Redesigning a nanobody against a STAS domain protein

The target is a STAS domain-containing protein from Intrasporangiaceae.

Target sequence: MTAIDESATYARSTTLREASLTQDLLGLRSTVADVLLSHAGRVVVDVSDLDRPSSSAVAALLWAKRSCARAGVEFEVRGARTSNRDVLRRCGLRLGDGGRQ

Starting nanobody, numbered sequentially along the chain: EVQLVESGGGLVQPGGSLRLSCAASGRTFSNFIMAWFRQAPGQEREFVAGINVNTGRTLYADSVRGRFTNSRDNSKNTLYLQMNSLRAEDTAVYYCAALDIGTTGGTIDESDVDYWGQGTLVTVSS

Modelled complex:
Amino acid sequence: MTAIDESATYARSTTLREASLTQDLLGLRSTVADVLLSHAGRVVVDVSDLDRPSSSAVAALLWAKRSCARAGVEFEVRGARTSNRDVLRRCGLRLGDGGRQ
Amino acid sequence: EVQLVESGGGLVQPGGSLRLSCAASGRTFSNFIMAWFRQAPGQEREFVAGINVNTGRTLYADSVRGRFTNSRDNSKNTLYLQMNSLRAEDTAVYYCAALDIGTTGGTIDESDVDYWGQGTLVTVSS
């Protein structure tokens, strides 16, 4: 029985950074693979250090959102800069309150 | 492309053990989910076990939990399925499968598999 473990959320977080985006996307993919296997916890992606949403970053975030949804796991994007929020929201991403600047 | 070759199938008595191997060649295993599926006579192909090749996290079908162990040898690009306490209902063709994580969008089932091996037959019979 996992009722207590379900409420004690295991947050899996990763960061997408402009300077290391290719490497960070690999980390995101590995995190999502674990969600597909575990069906537990939630995924938080911090994008505060991402200056603009490249097409590959947006595609990866949407893929992660869909993957988490199919596994029944919560997915959240944090730290989106004000200039990026409209693009990310139009793509269907739920943005957390942590967006600043 | 990934090429997958299974081996280790055969005839075994109930309660016995077998170890299946899946050798992968072509592009690397990085960021893939590797899995075993099986198809018994007259049945649809079903998921048996999966593993994240980067982290080692595993998932098992309820019918094999506690009896089968999925593992990977990182140095040989080889996936193993150790099958213990075999039962007649484990008789099936066992397939190695690989999911390119970039295309996976849900639970692990047959429709998510990008690459299949040709299968190896396991027969559990007295």
């Amino acid at each position: 029985m996992t009722a207590i473990d379900e409420s004690a959320t295991y947050a899996r977080s990763t960061t997408l950074r402009e300077a290391s985006l290719t490497q960070d996307l690999l980390g995101l993919r590995s995190t999502v693979a674990d969600v597909l296997l575990s069906h537990a916890g939630r995924v938080v992606v911090d994008v505060s250090d991402l200056d603009r949403p490249s097409s590959s970053a947006v595609a990866a975030l949407l893929w992660a959102k869909r993957s988490c949804a199919r596994a029944g796991v919560e997915f959240e994007v944090r730290g989106a800069r004000t200039s990026n929020r409209d693009v990310l929201r139009r793509c269907g991403l739920r943005l957390g309150d942590g967006g600043r600047q | 492309e990934v090429q997958l070759v299974e081996s280790g199938g055969g005839l075994v008595q109930p309660g016995g053990s077998l170890r299946l191997s899946c050798a992968a060649s072509g592009r690397t295993f990085s960021n893939f989910i590797m899995a075993w599926f099986r198809q018994a006579p007259g049945q649809e192909r079903e998921f048996v076990a999966g593993i994240n090749v980067n982290t080692g996290r595993t998932l098992y079908a309820d019918s094999v939990r506690g009896r089968f162990t999925n593992s990977r040898d990182n140095s040989k690009n080889t996936l193993y399925l150790q099958m213990n306490s075999l039962r007649a209902e484990d008789t099936a063709v066992y397939y190695c499968a690989a999911l390119d994580i970039g295309t996976t969008g849900g639970t692990i089932d047959e429709s998510d598999v990008d690459y299949w091996g040709q299968g190896t037959l396991v027969t559990v019979s007295s």

The structures and binding effects described here are all inferred by computation, and none has been observed in an experiment.

The first variant makes the edits G106→Y + T107→L in the nanobody's CDR3. The model cannot place the starting design on the target with confidence, so neither old residue has contacts to describe. The pair is predicted to be damaging. The variant has no reliable placement either, which leaves no structural explanation and no way to separate the two edits. The starting design remains the current lead.

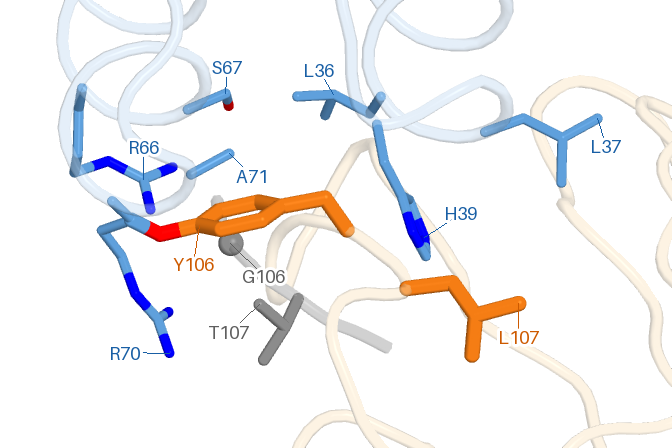
G106→Y + T107→L near target residues L36, L37, H39 and R70, with old side chains in gray, new ones in orange and the target's residues in blue. These views use one predicted model apiece and draw its polar contacts as dashes; the text follows the consensus of the predictions, so the two can differ.

The next edit is T55→S in CDR2, where the threonine likewise has no known contacts. It is predicted to strengthen binding. The nanobody now takes up a definable position, with its S55 forming a hydrogen bond to target D34. Serine keeps threonine's hydroxyl but lacks its methyl group, which may make it easier to aim the hydroxyl at the carboxylate. This variant becomes the current lead.

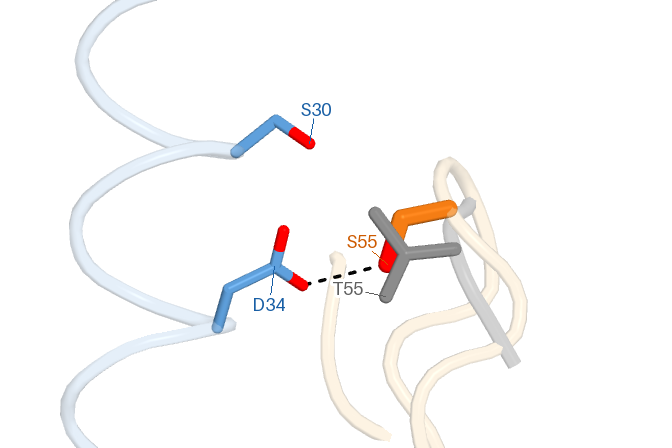
T55→S, shown with target residues S30 and D34.

G102→V adds a branched side chain to CDR3, at a glycine that only grazes target R29 and W63. The edit is predicted to be tolerated, with no clear gain or loss. The valine rests against target L36, a reasonable hydrophobic pairing, but that contact may be offset by the loss of glycine's backbone freedom. The current lead keeps G102.

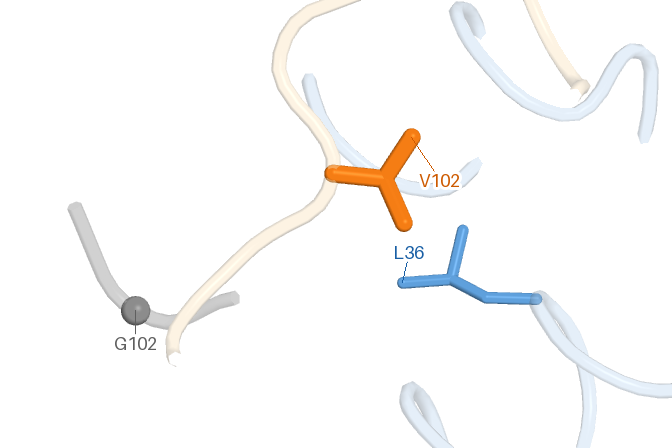
G102→V beside target L36, with the old binder superimposed on the new pose.

Further along CDR3, I108→W replaces an isoleucine that lies against target L37. By the model, this variant is more likely to bind. The tryptophan reaches both L36 and L37 of the target, and its broad ring plausibly covers these neighboring helical leucines better than isoleucine can. The loop's hydrogen bonds change too: the backbone of nanobody I101 loses its bond to target W63, while the backbone of G102 gains one to target R70. W108 joins S55 in the current lead.

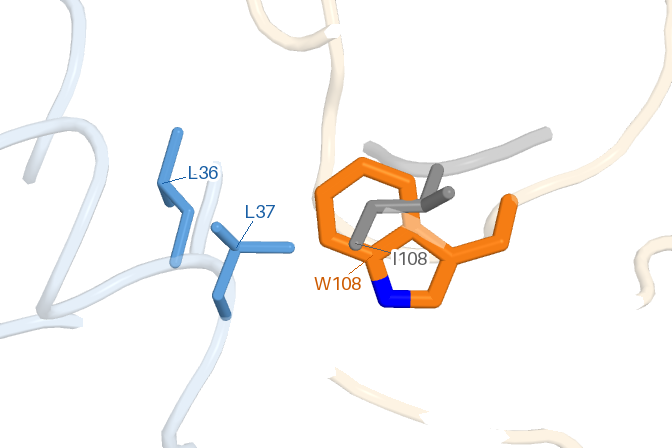
I108→W with target L36 and L37, the old binder overlaid on the new pose.

T107→Y alters the adjacent CDR3 residue, a threonine that makes no consistent contact with the target. The change is predicted to weaken binding. The tyrosine does reach the target, lying against H39 and R70 and hydrogen bonding to the backbone of R70, so the contacts do not explain the result. Added contacts evidently need not make a better design. The current lead retains T107.

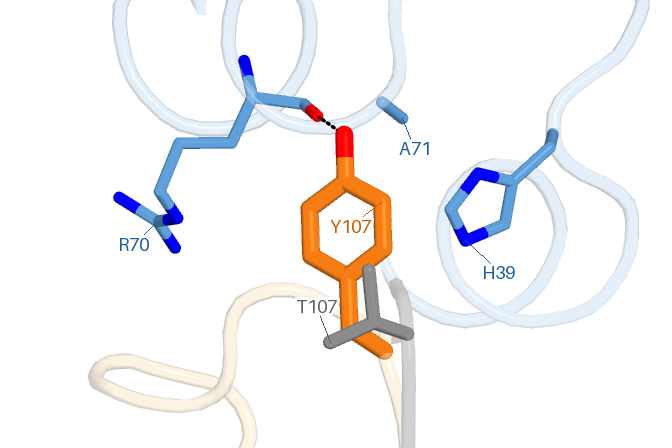
T107→Y, shown with target H39, R70 and A71.

N54→Y + G102→I edits two loops together. In CDR2, N54 sits against target S30, and in CDR3, G102 makes its backbone hydrogen bond to target R70. The combination is predicted to be severely damaging. Y54 still meets target S30, but I102 loses the bond to R70 and only brushes target W63. Nanobody R57 also loses contact with target L37. Disruption of the CDR3 backbone contact is a plausible cause, although this variant alone cannot apportion the loss between its edits. Neither is kept.

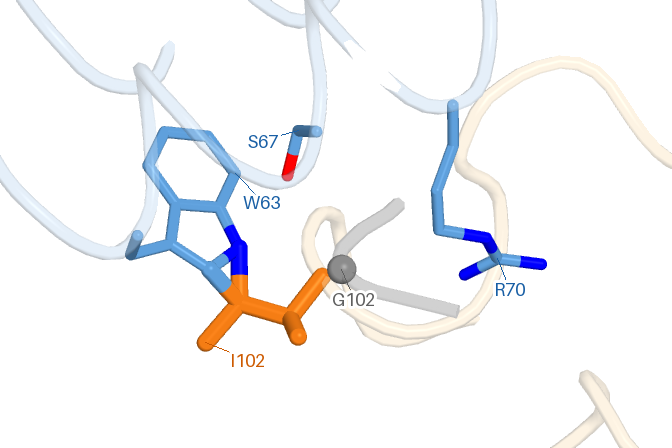
G102→I, shown with target W63, S67 and R70.

G102→I is then made alone, on the same glycine that bonds to target R70. By the model, the nanobody is far less likely to bind. The isoleucine has no lasting contact with the target, and the backbone bond is again gone. This edit is therefore enough for a large predicted loss, while the effect of Y54 remains unknown. In the current lead, which stays as it is, the loop may need a close approach or a backbone shape that a branched side chain hinders.

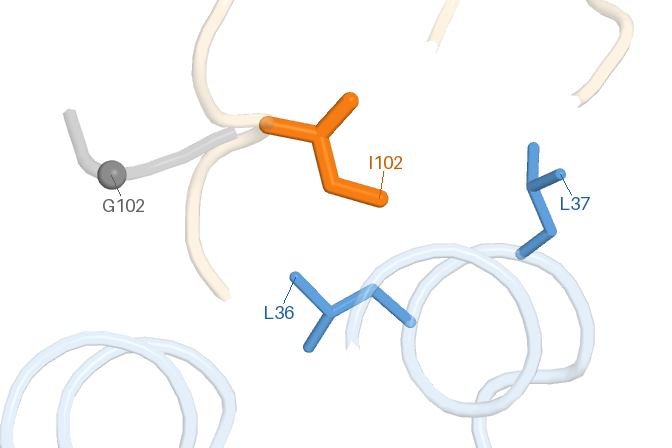
G102→I with target L36 and L37, the old binder superimposed on the new pose.

N31→T + G105→R changes a CDR1 asparagine that lightly touches target R29 and a CDR3 glycine that skims target R70 and A71. Together the edits are predicted to be advantageous. T31 now rests against target R29, and R105 against target R70. Two arginines may seem poor partners, but their long side chains can lie alongside each other despite sharing a charge. Elsewhere in the nanobody, R57 gains contact with target Y10, I101 with target R29, and the G102 backbone adds a hydrogen bond to target S67. The gain may reflect a closer fit across all three loops, and it cannot be credited to either edit alone. Both enter the current lead.

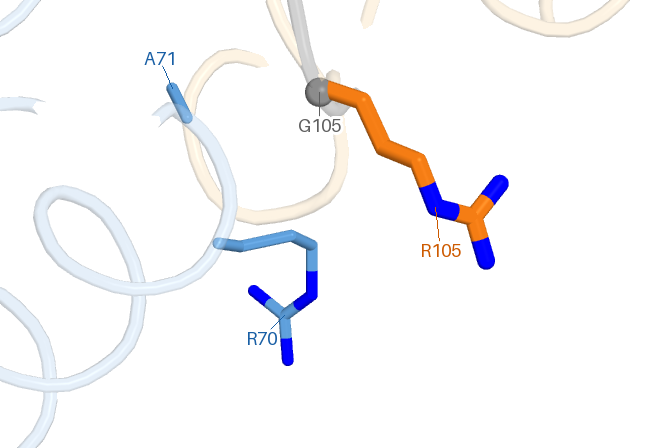
G105→R, shown with target R70 and A71.

W108→Y exchanges one aromatic ring for another at the CDR3 position that covers target L37. This is predicted to weaken binding greatly. The tyrosine still meets L37 and even forms a hydrogen bond to the backbone of target L36. However, nanobody G102 loses its bond to target S67, and nanobody R57 loses one to the backbone of target D34 while coming close to the similarly charged target R12. Tryptophan's larger ring may seat the nanobody in a way that neither tyrosine nor the original isoleucine does. W108 stays.

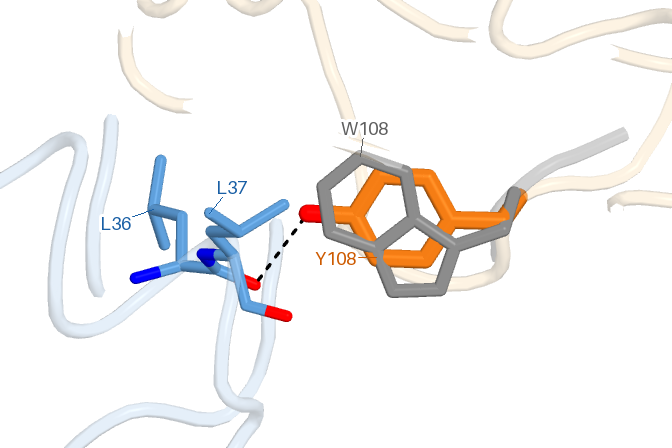
W108→Y, shown with target L36 and L37.

The next variant is N52→D + I101→R. In CDR2, N52 hydrogen bonds to the side chain and backbone of target S30 and to target D34, and it also touches target A33. In CDR3, I101 nestles among target R29, V32, A33 and W63. The model makes this variant much less likely to bind, and can no longer place it reliably. Either edit could be responsible. Aspartate lacks asparagine's hydrogen bond donor and would bring a negative charge toward target D34, while arginine would put a positive charge in a largely nonpolar site beside target R29. Both edits are dropped.

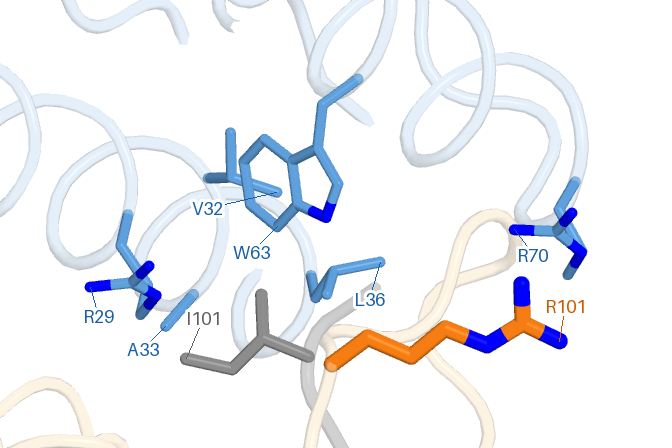
I101→R near target R29, V32, A33 and W63, with the variant overlaid on the earlier design's pose.

N52→Y changes only the CDR2 asparagine that bonds to target S30 and D34. A large loss of binding is predicted, and again no dependable pose emerges. A bulky ring probably cannot fit where the small amide sits or reproduce its hydrogen bonds. Neither tyrosine nor aspartate offers a compact, neutral group that both donates and accepts, which may be what this site requires. The current lead keeps N52.

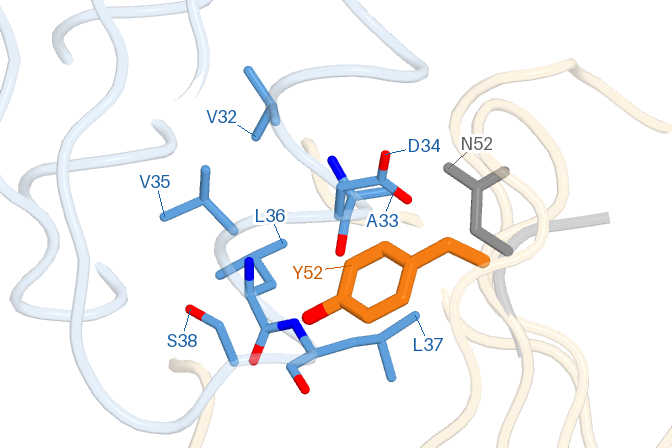
N52→Y near target A33, D34 and L37, with the variant overlaid on the earlier design's pose.

G102→W puts the largest side chain at the CDR3 glycine, whose backbone now bonds to both S67 and R70 of the target. It is predicted to be highly damaging. The tryptophan lies against target R29 and W63, but those backbone bonds disappear and the nanobody shifts. Its T31, I33 and N52 lose contact with target R29, L36 and A33, respectively, and its R57 approaches target R12. Making room for the ring appears to displace the other loops, and the edit is not kept.

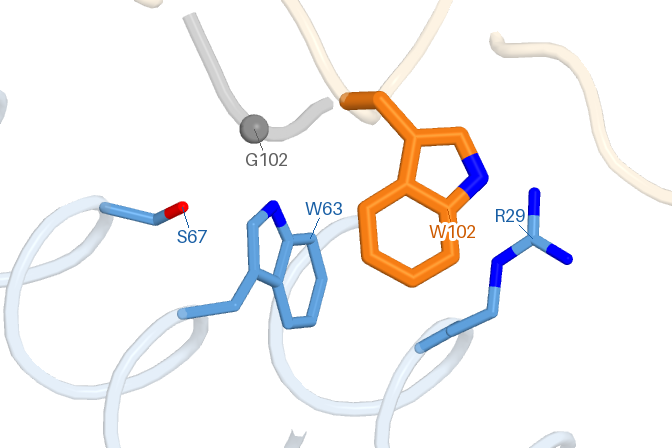
G102→W, shown with target R29, W63 and S67.

G102→V returns, this time in a design where the glycine holds those bonds to target S67 and R70. Here it is predicted to weaken binding sharply. The valine contacts target R29, and its backbone bonds to target W63 instead. Nanobody T31 leaves target R29, while nanobody R57 loses target Y10 and its bond to the D34 backbone, and nears target R12. The same edit was tolerated before the glycine had acquired its hydrogen bonds, which suggests that a position can become restrictive as the interface develops around it. G102 remains.

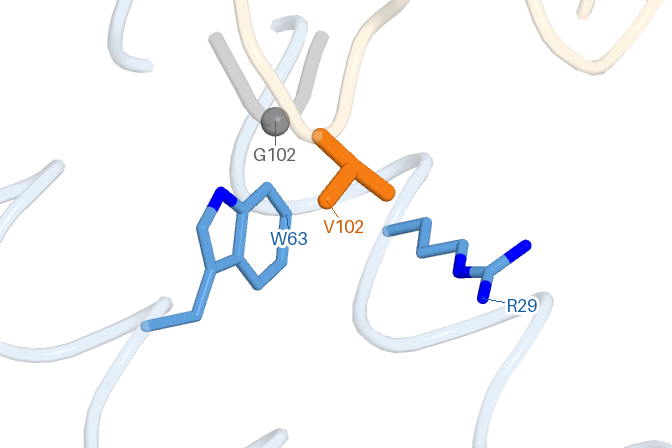
G102→V with target R29 and W63, the old binder superimposed on the new pose.

L59→M swaps hydrophobic side chains at a CDR2 position in contact with target L37. By the model, binding becomes far less likely. Methionine still reaches L37, but the pose moves. Nanobody N54 gains a hydrogen bond and closer contact with target S30, and nanobody N52 presses against target D34, while T31, I33 and N52 give up their contacts with target R29, L36 and A33. Leucine's branched shape may fix the nanobody's position better than a longer, more flexible chain. The current lead keeps L59.

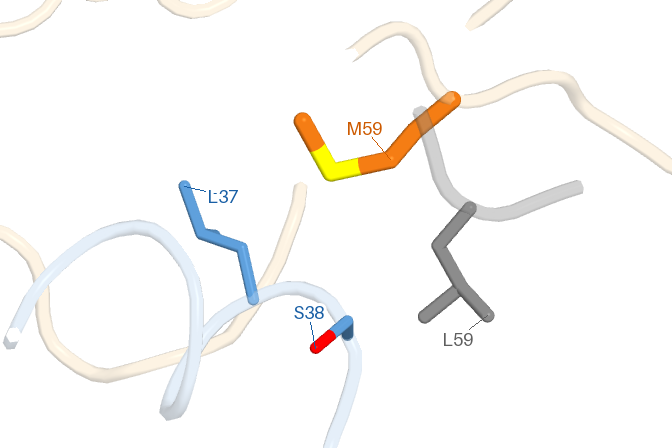
L59→M, shown with target L37 and S38.

N54→G removes a CDR2 side chain that makes only glancing contact with target S30. The edit is predicted to be damaging. The glycine has no regular contact with the target, nanobody T31 loses target R29, and nanobody R57 loses target Y10 and the D34 backbone bond while drawing near target R12. So light a contact hardly accounts for these changes, and glycine may instead loosen the loop that carries R57. N54 is retained.

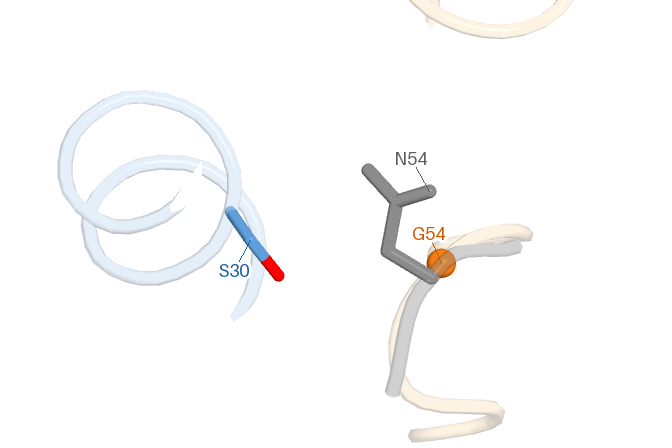
N54→G, shown with target S30.

S30→E + T104→S edits the nanobody's own S30, a CDR1 residue that grazes target L26 and R29, along with T104, which rests on target L36 from CDR3. The pair is predicted to weaken binding substantially. The glutamate makes no steady contact, despite the positive charge of target R29, and S104 only skims target L36 and R70. Nanobody W108 gains a hydrogen bond and contact with target H39, but T31, I33 and N52 again lose their hold on target R29, L36 and A33, and nanobody R57 nears target R12. Removing threonine's methyl group may cost a useful nonpolar contact, though the two edits are not tested separately. Neither is carried forward.

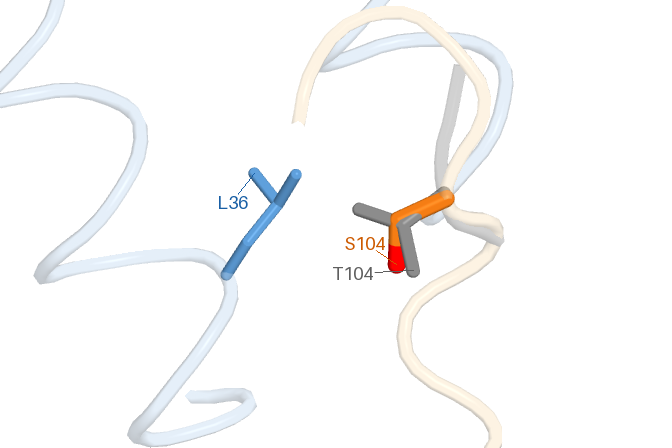
T104→S, shown with target L36.

The best design overall is the current lead, carrying N31→T + T55→S + G105→R + I108→W. It is predicted to be far more likely to bind than the starting nanobody, although the model is only moderately confident in its interface.

Final nanobody: EVQLVESGGGLVQPGGSLRLSCAASGRTFSTFIMAWFRQAPGQEREFVAGINVNSGRTLYADSVRGRFTNSRDNSKNTLYLQMNSLRAEDTAVYYCAALDIGTTRGTWDESDVDYWGQGTLVTVSS

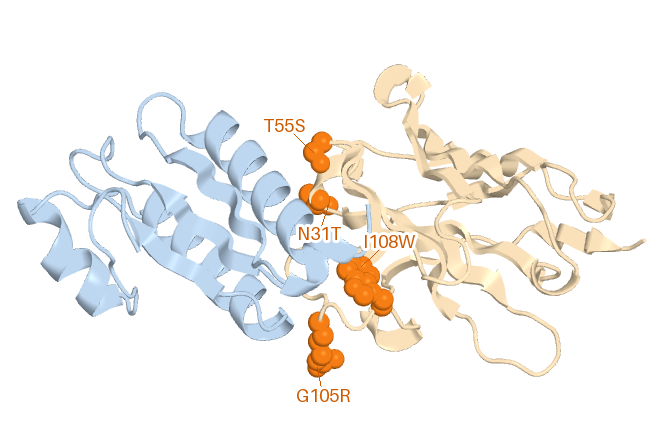
The final complex, with the target in pale blue, the nanobody in pale orange and the side chains that differ from the start as orange spheres.

The predictions favor a binder that covers the target's helical surface from R29 to L37 and reaches across to W63, S67 and R70. Target L36 and L37 call for well-shaped nonpolar surfaces, supplied by the nanobody's I33, L59, T104 and W108, with leucine preferred to methionine at 59 and tryptophan to isoleucine or tyrosine at 108. Nanobody I101 provides the hydrophobic contact with target V32, A33 and W63. Target S30 and D34 suit small, neutral hydrogen bonding groups, namely the nanobody's N52 and S55, while its R57 lies along target Y10, D34 and L37. In this pose, glycine is favored at nanobody position 102, where the backbone bonds to target S67 and R70. Nanobody T31 and R105, against target R29 and R70, are supported as a pair.

The predictions disfavor adding a side chain at 102 once those bonds have formed, placing a ring at 52 or 107, and trimming 54 to glycine. They also warn against edits that gain a local contact while pulling nanobody T31, I33 and N52 from their partners or bringing R57 toward target R12, changes that recur among the variants predicted to bind less well.